Researcher: The target is a bacterial sterol-binding protein: MDNFLTAEWVERYRLHWNEQSELLQGLKGFSALIEYGWEDGSKPSAFLLVEDGRAIAAGWGEAPGKPVFVMKASAENWRRLREGTLSGRAALLTKKLKFQGSMITAMKYMGPFEKSIALLSAV

The starting binder is a nanobody: EVQLVESGGGLVQPGGSLRLSCAASGFTLRFAPMAWYRQAPGKGRELVAGITSRGSTKYADSVKGRFTISRDNAKNTLYLQMNSLRPEDTAVYYCAAAHIYRGFKLEYFGYWGQGTLVTVSS

Backbone model:
């Protein structure tokens, strides 16, 4: 059963995020509302609120505020990211994962962000 | 660590007023829906009032027109102004913040204060 980027999925993702010491430690000092969405806009987005590296809330549908980072991809490219056949870094460089936000900040936290993309496969 | 601390409860006569406050620490109120729930002795917790980060509110029918929820996102503080209090309002009042941003159902609220007692009695 595939419920990717649904309310139930993003809550499970939040819980798994908080189990990853590498994310919690690597993202200390990082606080942002993150949007995960569909490139064609056909379905509502999922939202994750990170405070000092911890995923403290999850949302779906209506944006709870202005996201700091927005990531959107096609269903196929999300599948490839989830299966591990497309890395987060490769997806950003080839624009298969459409990114809005500060690239300077993204580069600062690239290691932890790649781990968060790899986490998609475990949820 | 996320903490919510309520204050302002007490003993008040019917028809009186109280103002509850909830100080949040460890995150901002900018994004989370927040709510006041109450629990009378021997009863389950029930929604009293909720407010989204955008300011949209919801009230239980039993408190509409008497209670006002508000939030100050800069101070990370949630308020409940309670006017025209009745004995039926006697309960422990809980400040709550959502961890699932979908509305005001109890299951969406994962962060809770310890509660503050409001007693309305002559």
């Amino acid at each position: 059963m595939d419920n990717f980027l649904t309310a139930e999925w993003v809550e499970r993702y939040r819980l798994h995020w908080n189990e990853q010491s590498e994310l919690l430690q690597g993202l200390k000092g990082f606080s942002a509302l993150i949007e995960y969405g569909w490139e064609d806009g056909s379905k509502p987005s999922a939202f994750l609120l990170v405070e000092d590296g911890r995923a403290i809330a999850a949302g779906w549908g209506e944006a709870p505020g202005k996201p700091v980072f927005v990531m959107k991809a096609s269903a196929e490219n999300w599948r490839r990211l989830r299966e591990g056949t497309l890395s987060g870094r490769a997806a950003l460089l080839t624009k298969k994962l459409k990114f809005q936000g500060s690239m300077i900040t993204a580069m600062k936290y690239m290691g932890p962000f790649e781990k968060s993309i790899a986490l998609l496969s475990a949820v | 660590e996320v903490q919510l601390v309520e204050s302002g409860g007490g003993l008040v006569q019917p028809g009186g007023s109280l103002r509850l406050s909830c100080a949040a620490s460890g995150f901002t109120l900018r994004f989370a829906p927040m709510a006041w729930y109450r629990q009378a002795p021997g009863k389950g917790r029930e929604l009293v009032a909720g407010i989204t980060s955008r300011g949209s509110t919801k009230y239980a029918d039993s408190v509409k027109g008497r209670f006002t929820i508000s939030r100050d996102n800069a101070k990370n503080t949630l308020y409940l102004q309670m006017n025209s209090l009745r004995p039926e309002d006697t309960a422990v009042y809980y400040c709550a913040a959502a961890h699932i941003y979908r509305g005001f159902k109890l299951e969406y609220f994962g962060y809770w204060g310890q509660g503050t007692l409001v007693t309305v009695s002559s």

How does it sit?

Modeller: It has no reliably predicted placement. All structures and outcomes here are computed, not measured, and come from comparing modelled interfaces. Numbering is sequential along each chain.

Researcher: The first trial changes binder histidine 99 to aspartate, in CDR3, with no known contacts. Is binding tighter or looser?

Modeller: Looser, as predicted, so the start remains the running best. The placement stays uncertain and offers no explanation.

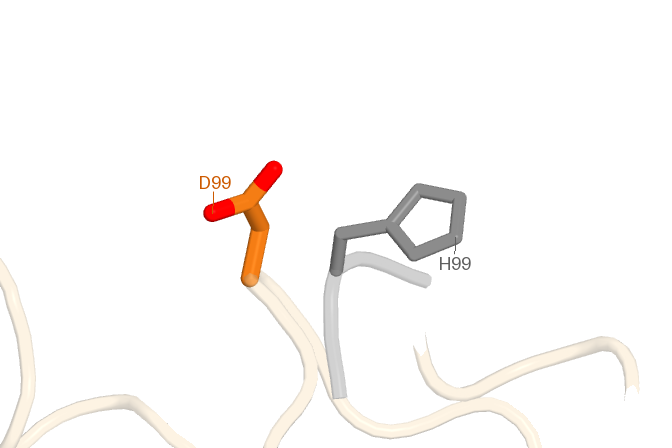
Histidine 99 to aspartate, overlaid on the new pose, with the old side chain gray and the new orange; target residues, blue elsewhere, are too distant to draw. In every panel, a dashed line is a polar contact in that particular model; the text counts only contacts that most of the models share.

Researcher: Should changing binder tyrosine 101 to aspartate, also unplaced in CDR3, make binding worse?

Modeller: Yes, it is predicted to be worse, again without a dependable pose to interpret.

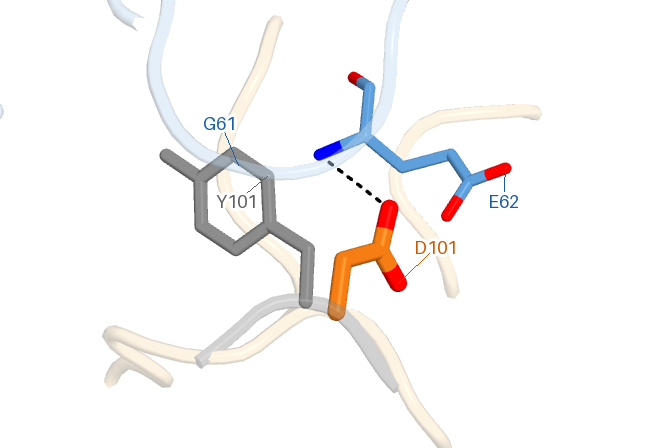
Tyrosine 101 to aspartate, overlaid on the new pose, with target Gly61 and Glu62.

Researcher: Describe the effect of changing that same tyrosine 101 to phenylalanine.

Modeller: Predicted affinity rises, giving a new running best with a defined pose. Phe101 rests against target Ala57, Ala58, Gly59 and Pro64, and its backbone hydrogen-bonds to that of Ala58. An aromatic ring probably suits this largely nonpolar patch, though the contacts don't show why removing the hydroxyl helps.

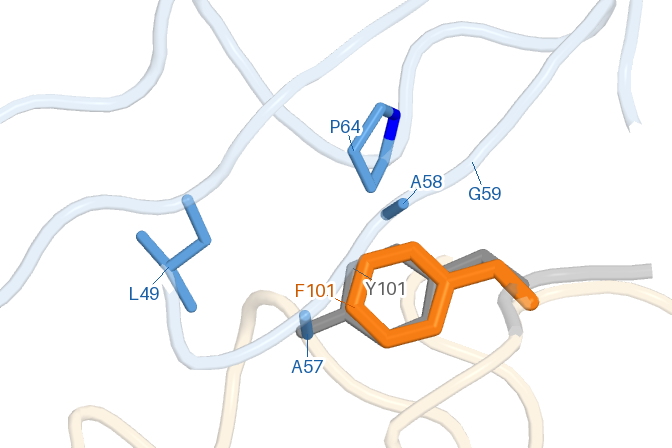
Tyrosine 101 to phenylalanine, with target Leu49, Ala57, Ala58, Gly59 and Pro64.

Researcher: Next come binder alanine 32 to leucine in CDR1 and serine 53 to asparagine in CDR2. Ala32 has no consistent partner, while Ser53 touches target Pro64 and hydrogen-bonds to its backbone. Is the pair deleterious?

Modeller: No, it is predicted to be advantageous, and both carry forward. Leu32 reaches target Leu49 and Ile56, and Asn53 keeps serine's contacts. Binder Phe101 gains target Leu49, while binder Phe31 loses target Leu33. Added hydrophobic contact may help, but neither substitution can be credited alone.

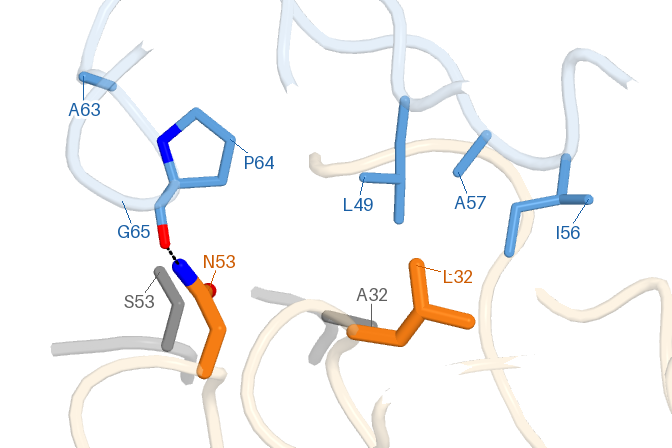
Alanine 32 to leucine and serine 53 to asparagine, with target Leu49, Ile56 and Pro64.

Researcher: Does changing binder leucine 32 to phenylalanine, against target Leu49 and Ile56, enhance binding?

Modeller: No, it greatly reduces predicted binding, and the pose becomes uncertain. The rigid ring may be too bulky there.

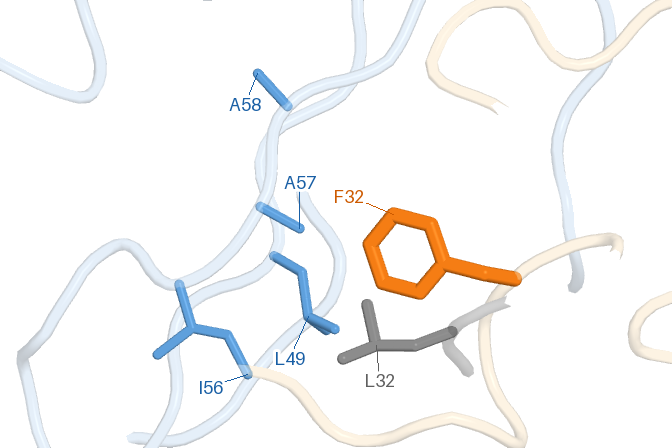
Leucine 32 to phenylalanine, with target Leu49, Ile56, Ala57 and Ala58.

Researcher: Binder Thr28, in CDR1, grazes target Glu51. Any penalty from threonine 28 to lysine?

Modeller: None; it brings a large predicted bonus and joins the running best. Lys28 still only brushes Glu51, and binder Asn53 loses its packing against target Pro64. The contacts don't explain the gain, though longer-range attraction to the glutamate is plausible.

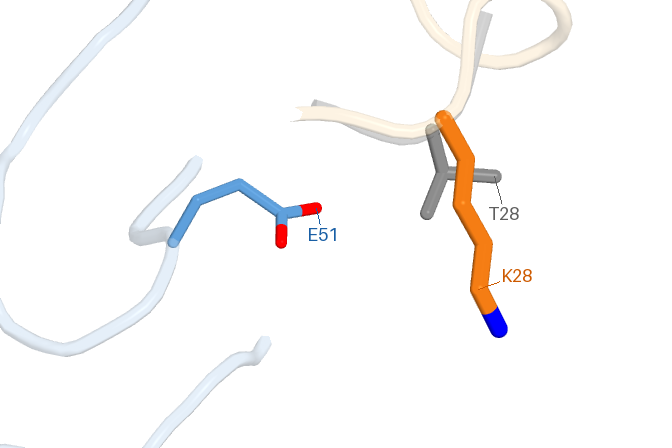
Threonine 28 to lysine, with target Glu51.

Researcher: Binder His99 now lies against target Arg14 and shares a backbone hydrogen bond with target Ala58. Does histidine 99 to leucine tighten or loosen binding?

Modeller: It loosens modelled binding greatly, leaving no trustworthy pose. A purely hydrophobic side chain may be a poor neighbour for the charged arginine.

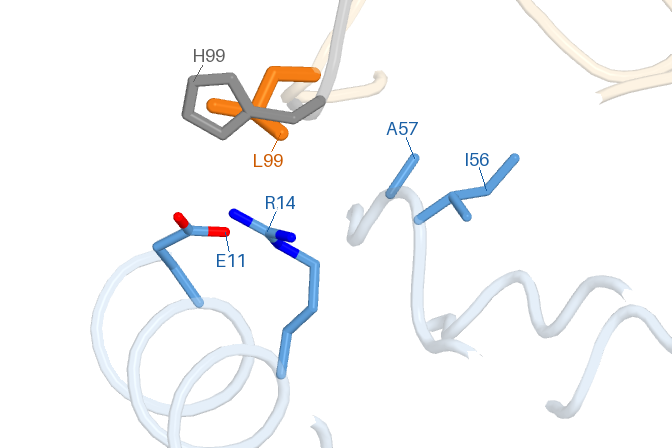
Histidine 99 to leucine, with target Glu11, Arg14, Ile56 and Ala57.

Researcher: Binder Lys28 skims target Glu51, and binder Leu32 touches target Leu49. Should lysine 28 to histidine with leucine 32 to isoleucine bind worse?

Modeller: Yes, far worse in the prediction. Yet His28 hydrogen-bonds to Glu51, Ile32 meets target Leu49 and Ile56, and binder Asn53 regains packing with target Pro64. Those contacts don't account for the drop. Lost positive charge or altered branching could contribute.

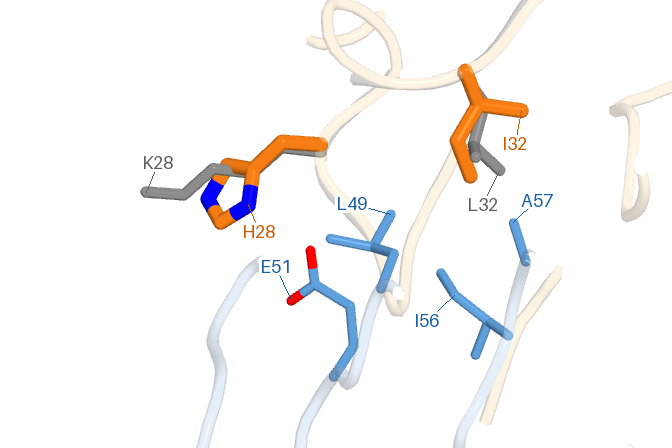
Lysine 28 to histidine and leucine 32 to isoleucine, with target Leu49, Glu51 and Ile56.

Researcher: Binder Tyr111, in CDR3, leans on target Ile56 and hydrogen-bonds to its backbone. What follows from tyrosine 111 to aspartate?

Modeller: Predicted affinity falls sharply. Asp111 holds no lasting contact, and binder Phe27 also loses Ile56, although binder His99 gains a hydrogen bond to target Arg14. Aspartate is probably too short and polar to replace the ring.

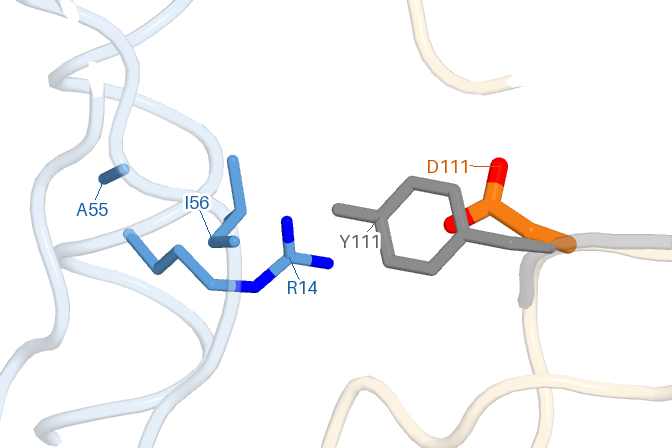
Tyrosine 111 to aspartate, with target Arg14, Ala55 and Ile56.

Researcher: Take binder phenylalanine 31 to tyrosine with histidine 99 to serine. Phe31, in CDR1, just brushes target Leu49 and Glu51, while His99 engages target Arg14 and Ala58. Is this deleterious?

Modeller: Yes, by the prediction. Tyr31 settles against Leu49, and Ser99 keeps the backbone bond to Ala58 but loses Arg14. That loss may be the cost, though this trial cannot separate the substitutions.

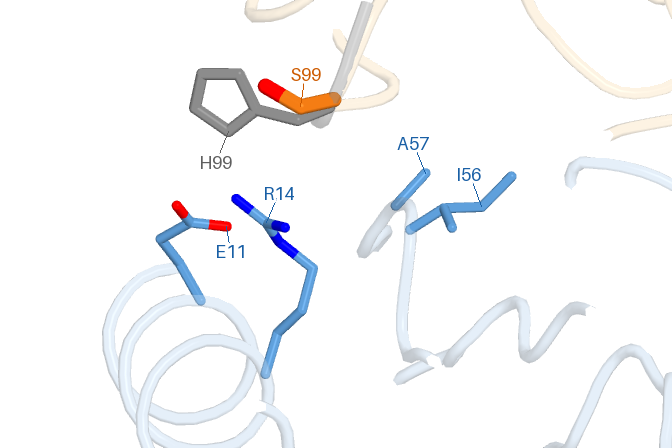
Histidine 99 to serine, with target Glu11, Arg14, Ile56 and Ala57.

Researcher: Does changing binder tyrosine 111 to arginine, at its contact with target Ile56, enhance binding?

Modeller: No, computed binding is much weaker. Arg111 preserves both the packing and the hydrogen bond, but sits near target Arg14, and binder Leu32 loses target Leu49. Repulsion between the arginines is a likely cause.

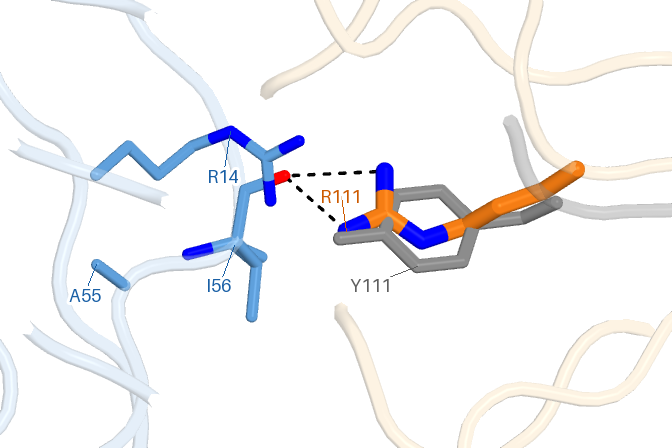
Tyrosine 111 to arginine, with target Arg14, Ala55 and Ile56.

Researcher: Binder Phe101 covers target Leu49, Ala57, Ala58, Gly59 and Pro64. Any penalty from returning phenylalanine 101 to tyrosine?

Modeller: Essentially none is predicted, and no bonus either, so Phe101 stays. Tyrosine loses Leu49 but keeps the rest, including the backbone bond to Ala58. With the other substitutions in place, either ring seems to serve.

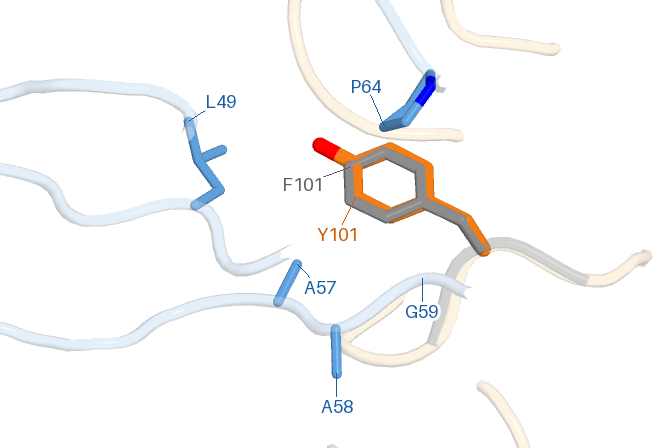
Phenylalanine 101 to tyrosine, with target Leu49, Ala57, Ala58, Gly59 and Pro64.

Researcher: Binder Asn53 bonds to the backbone of target Pro64, and binder His99 meets target Arg14 and Ala58. With asparagine 53 to serine and histidine 99 to arginine, is binding tighter or looser?

Modeller: Far looser, as modelled. The old contacts persist, Ser53 adds packing against Pro64, and Arg99 forms a salt bridge with target Glu11. Binder Phe31 and Phe101 gain target Leu49 and Phe47, respectively. However, Arg99 puts positive charge beside Arg14, which may outweigh all this, although its effect isn't isolated.

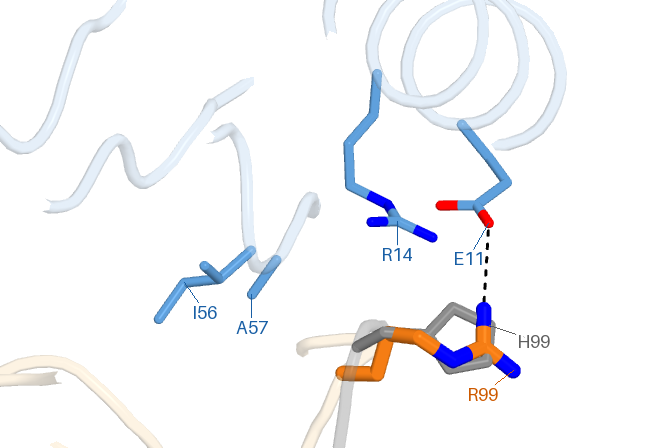
Histidine 99 to arginine, with target Glu11, Arg14, Ile56 and Ala57.

Researcher: Binder Phe27, in CDR1, rests on target Ile56. Should phenylalanine 27 to histidine bind worse than the running best?

Modeller: Yes, it is expected to be far worse, even though His27 touches target Glu51 as well as Ile56. The smaller, more polar ring probably covers the isoleucine less well.

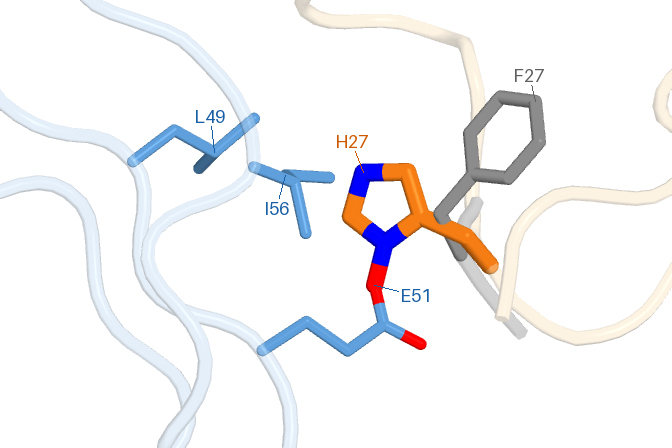
Phenylalanine 27 to histidine, with target Leu49, Glu51 and Ile56.

Researcher: Binder Phe31 scarcely reaches target Leu49 and Glu51. Describe the effect of phenylalanine 31 to lysine.

Modeller: Predicted affinity rises, and this becomes the running best. Lys31 lies along Leu49 and forms a salt bridge with Glu51. Its hydrocarbon stem and charged tip appear to suit these neighbouring nonpolar and acidic residues.

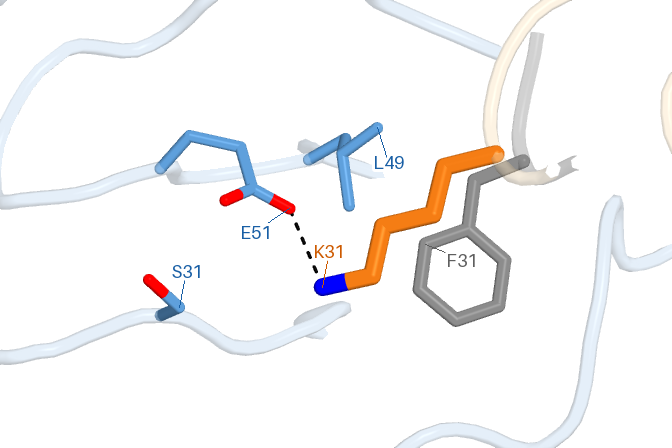
Phenylalanine 31 to lysine, with target Ser31, Leu49 and Glu51.

Researcher: With binder Lys31 so placed and binder Phe27 on target Ile56, is phenylalanine 27 to leucine plus lysine 31 to arginine deleterious?

Modeller: Yes, predicted binding weakens. Arg31 retains lysine's contacts, but Leu27 hardly reaches Ile56. Reduced packing is the likelier cause, though arginine may contribute.

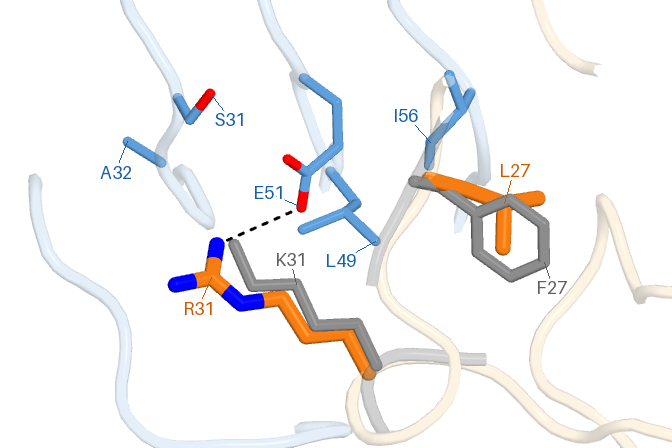
Phenylalanine 27 to leucine and lysine 31 to arginine, with target Leu49, Glu51 and Ile56.

Researcher: Which design is best overall?

Modeller: The one combining threonine 28 to lysine, phenylalanine 31 to lysine, alanine 32 to leucine, serine 53 to asparagine and tyrosine 101 to phenylalanine. It has a confidently modelled interface and is predicted to bind far better than the start: EVQLVESGGGLVQPGGSLRLSCAASGFKLRKLPMAWYRQAPGKGRELVAGITNRGSTKYADSVKGRFTISRDNAKNTLYLQMNSLRPEDTAVYYCAAAHIFRGFKLEYFGYWGQGTLVTVSS

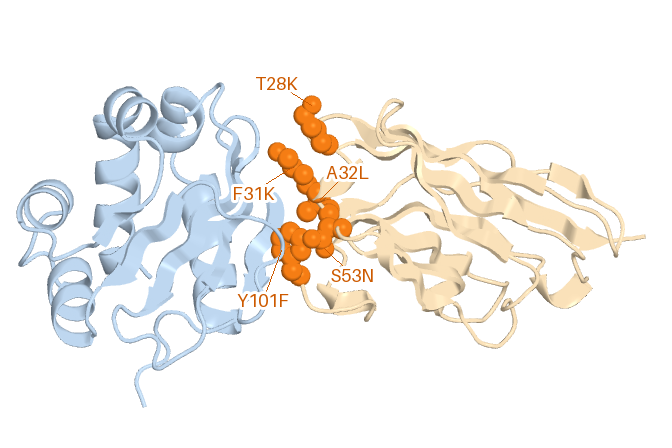
The final complex, target pale blue and binder pale orange, with side chains that differ from the start as orange spheres.

Researcher: What does this target want from a binder?

Modeller: The predictions favor nonpolar cover over the target's strands at Leu49 and Ile56 through Gly59. On the binder, that means phenylalanine at 27, leucine at 32, phenylalanine or, in a suitable background, tyrosine at 101, and tyrosine at 111, which also hydrogen-bonds to the target backbone.

They also favor binder lysines at 28 and 31 near target Glu51, and binder His99 beside target Arg14. The backbones of binder residues 99 and 101 pair with target Ala58. Around this core, binder Asn53 and Arg54 bond to the target's loop backbone at Pro64 and Ala63, and binder Ile100 touches target Glu11.

They disfavor phenylalanine at binder position 32, histidine at 27, leucine at 99, aspartate at 99, 101 or 111, and arginine close to target Arg14. Extra contacts alone do not ensure better predicted binding when charge or shape fits poorly.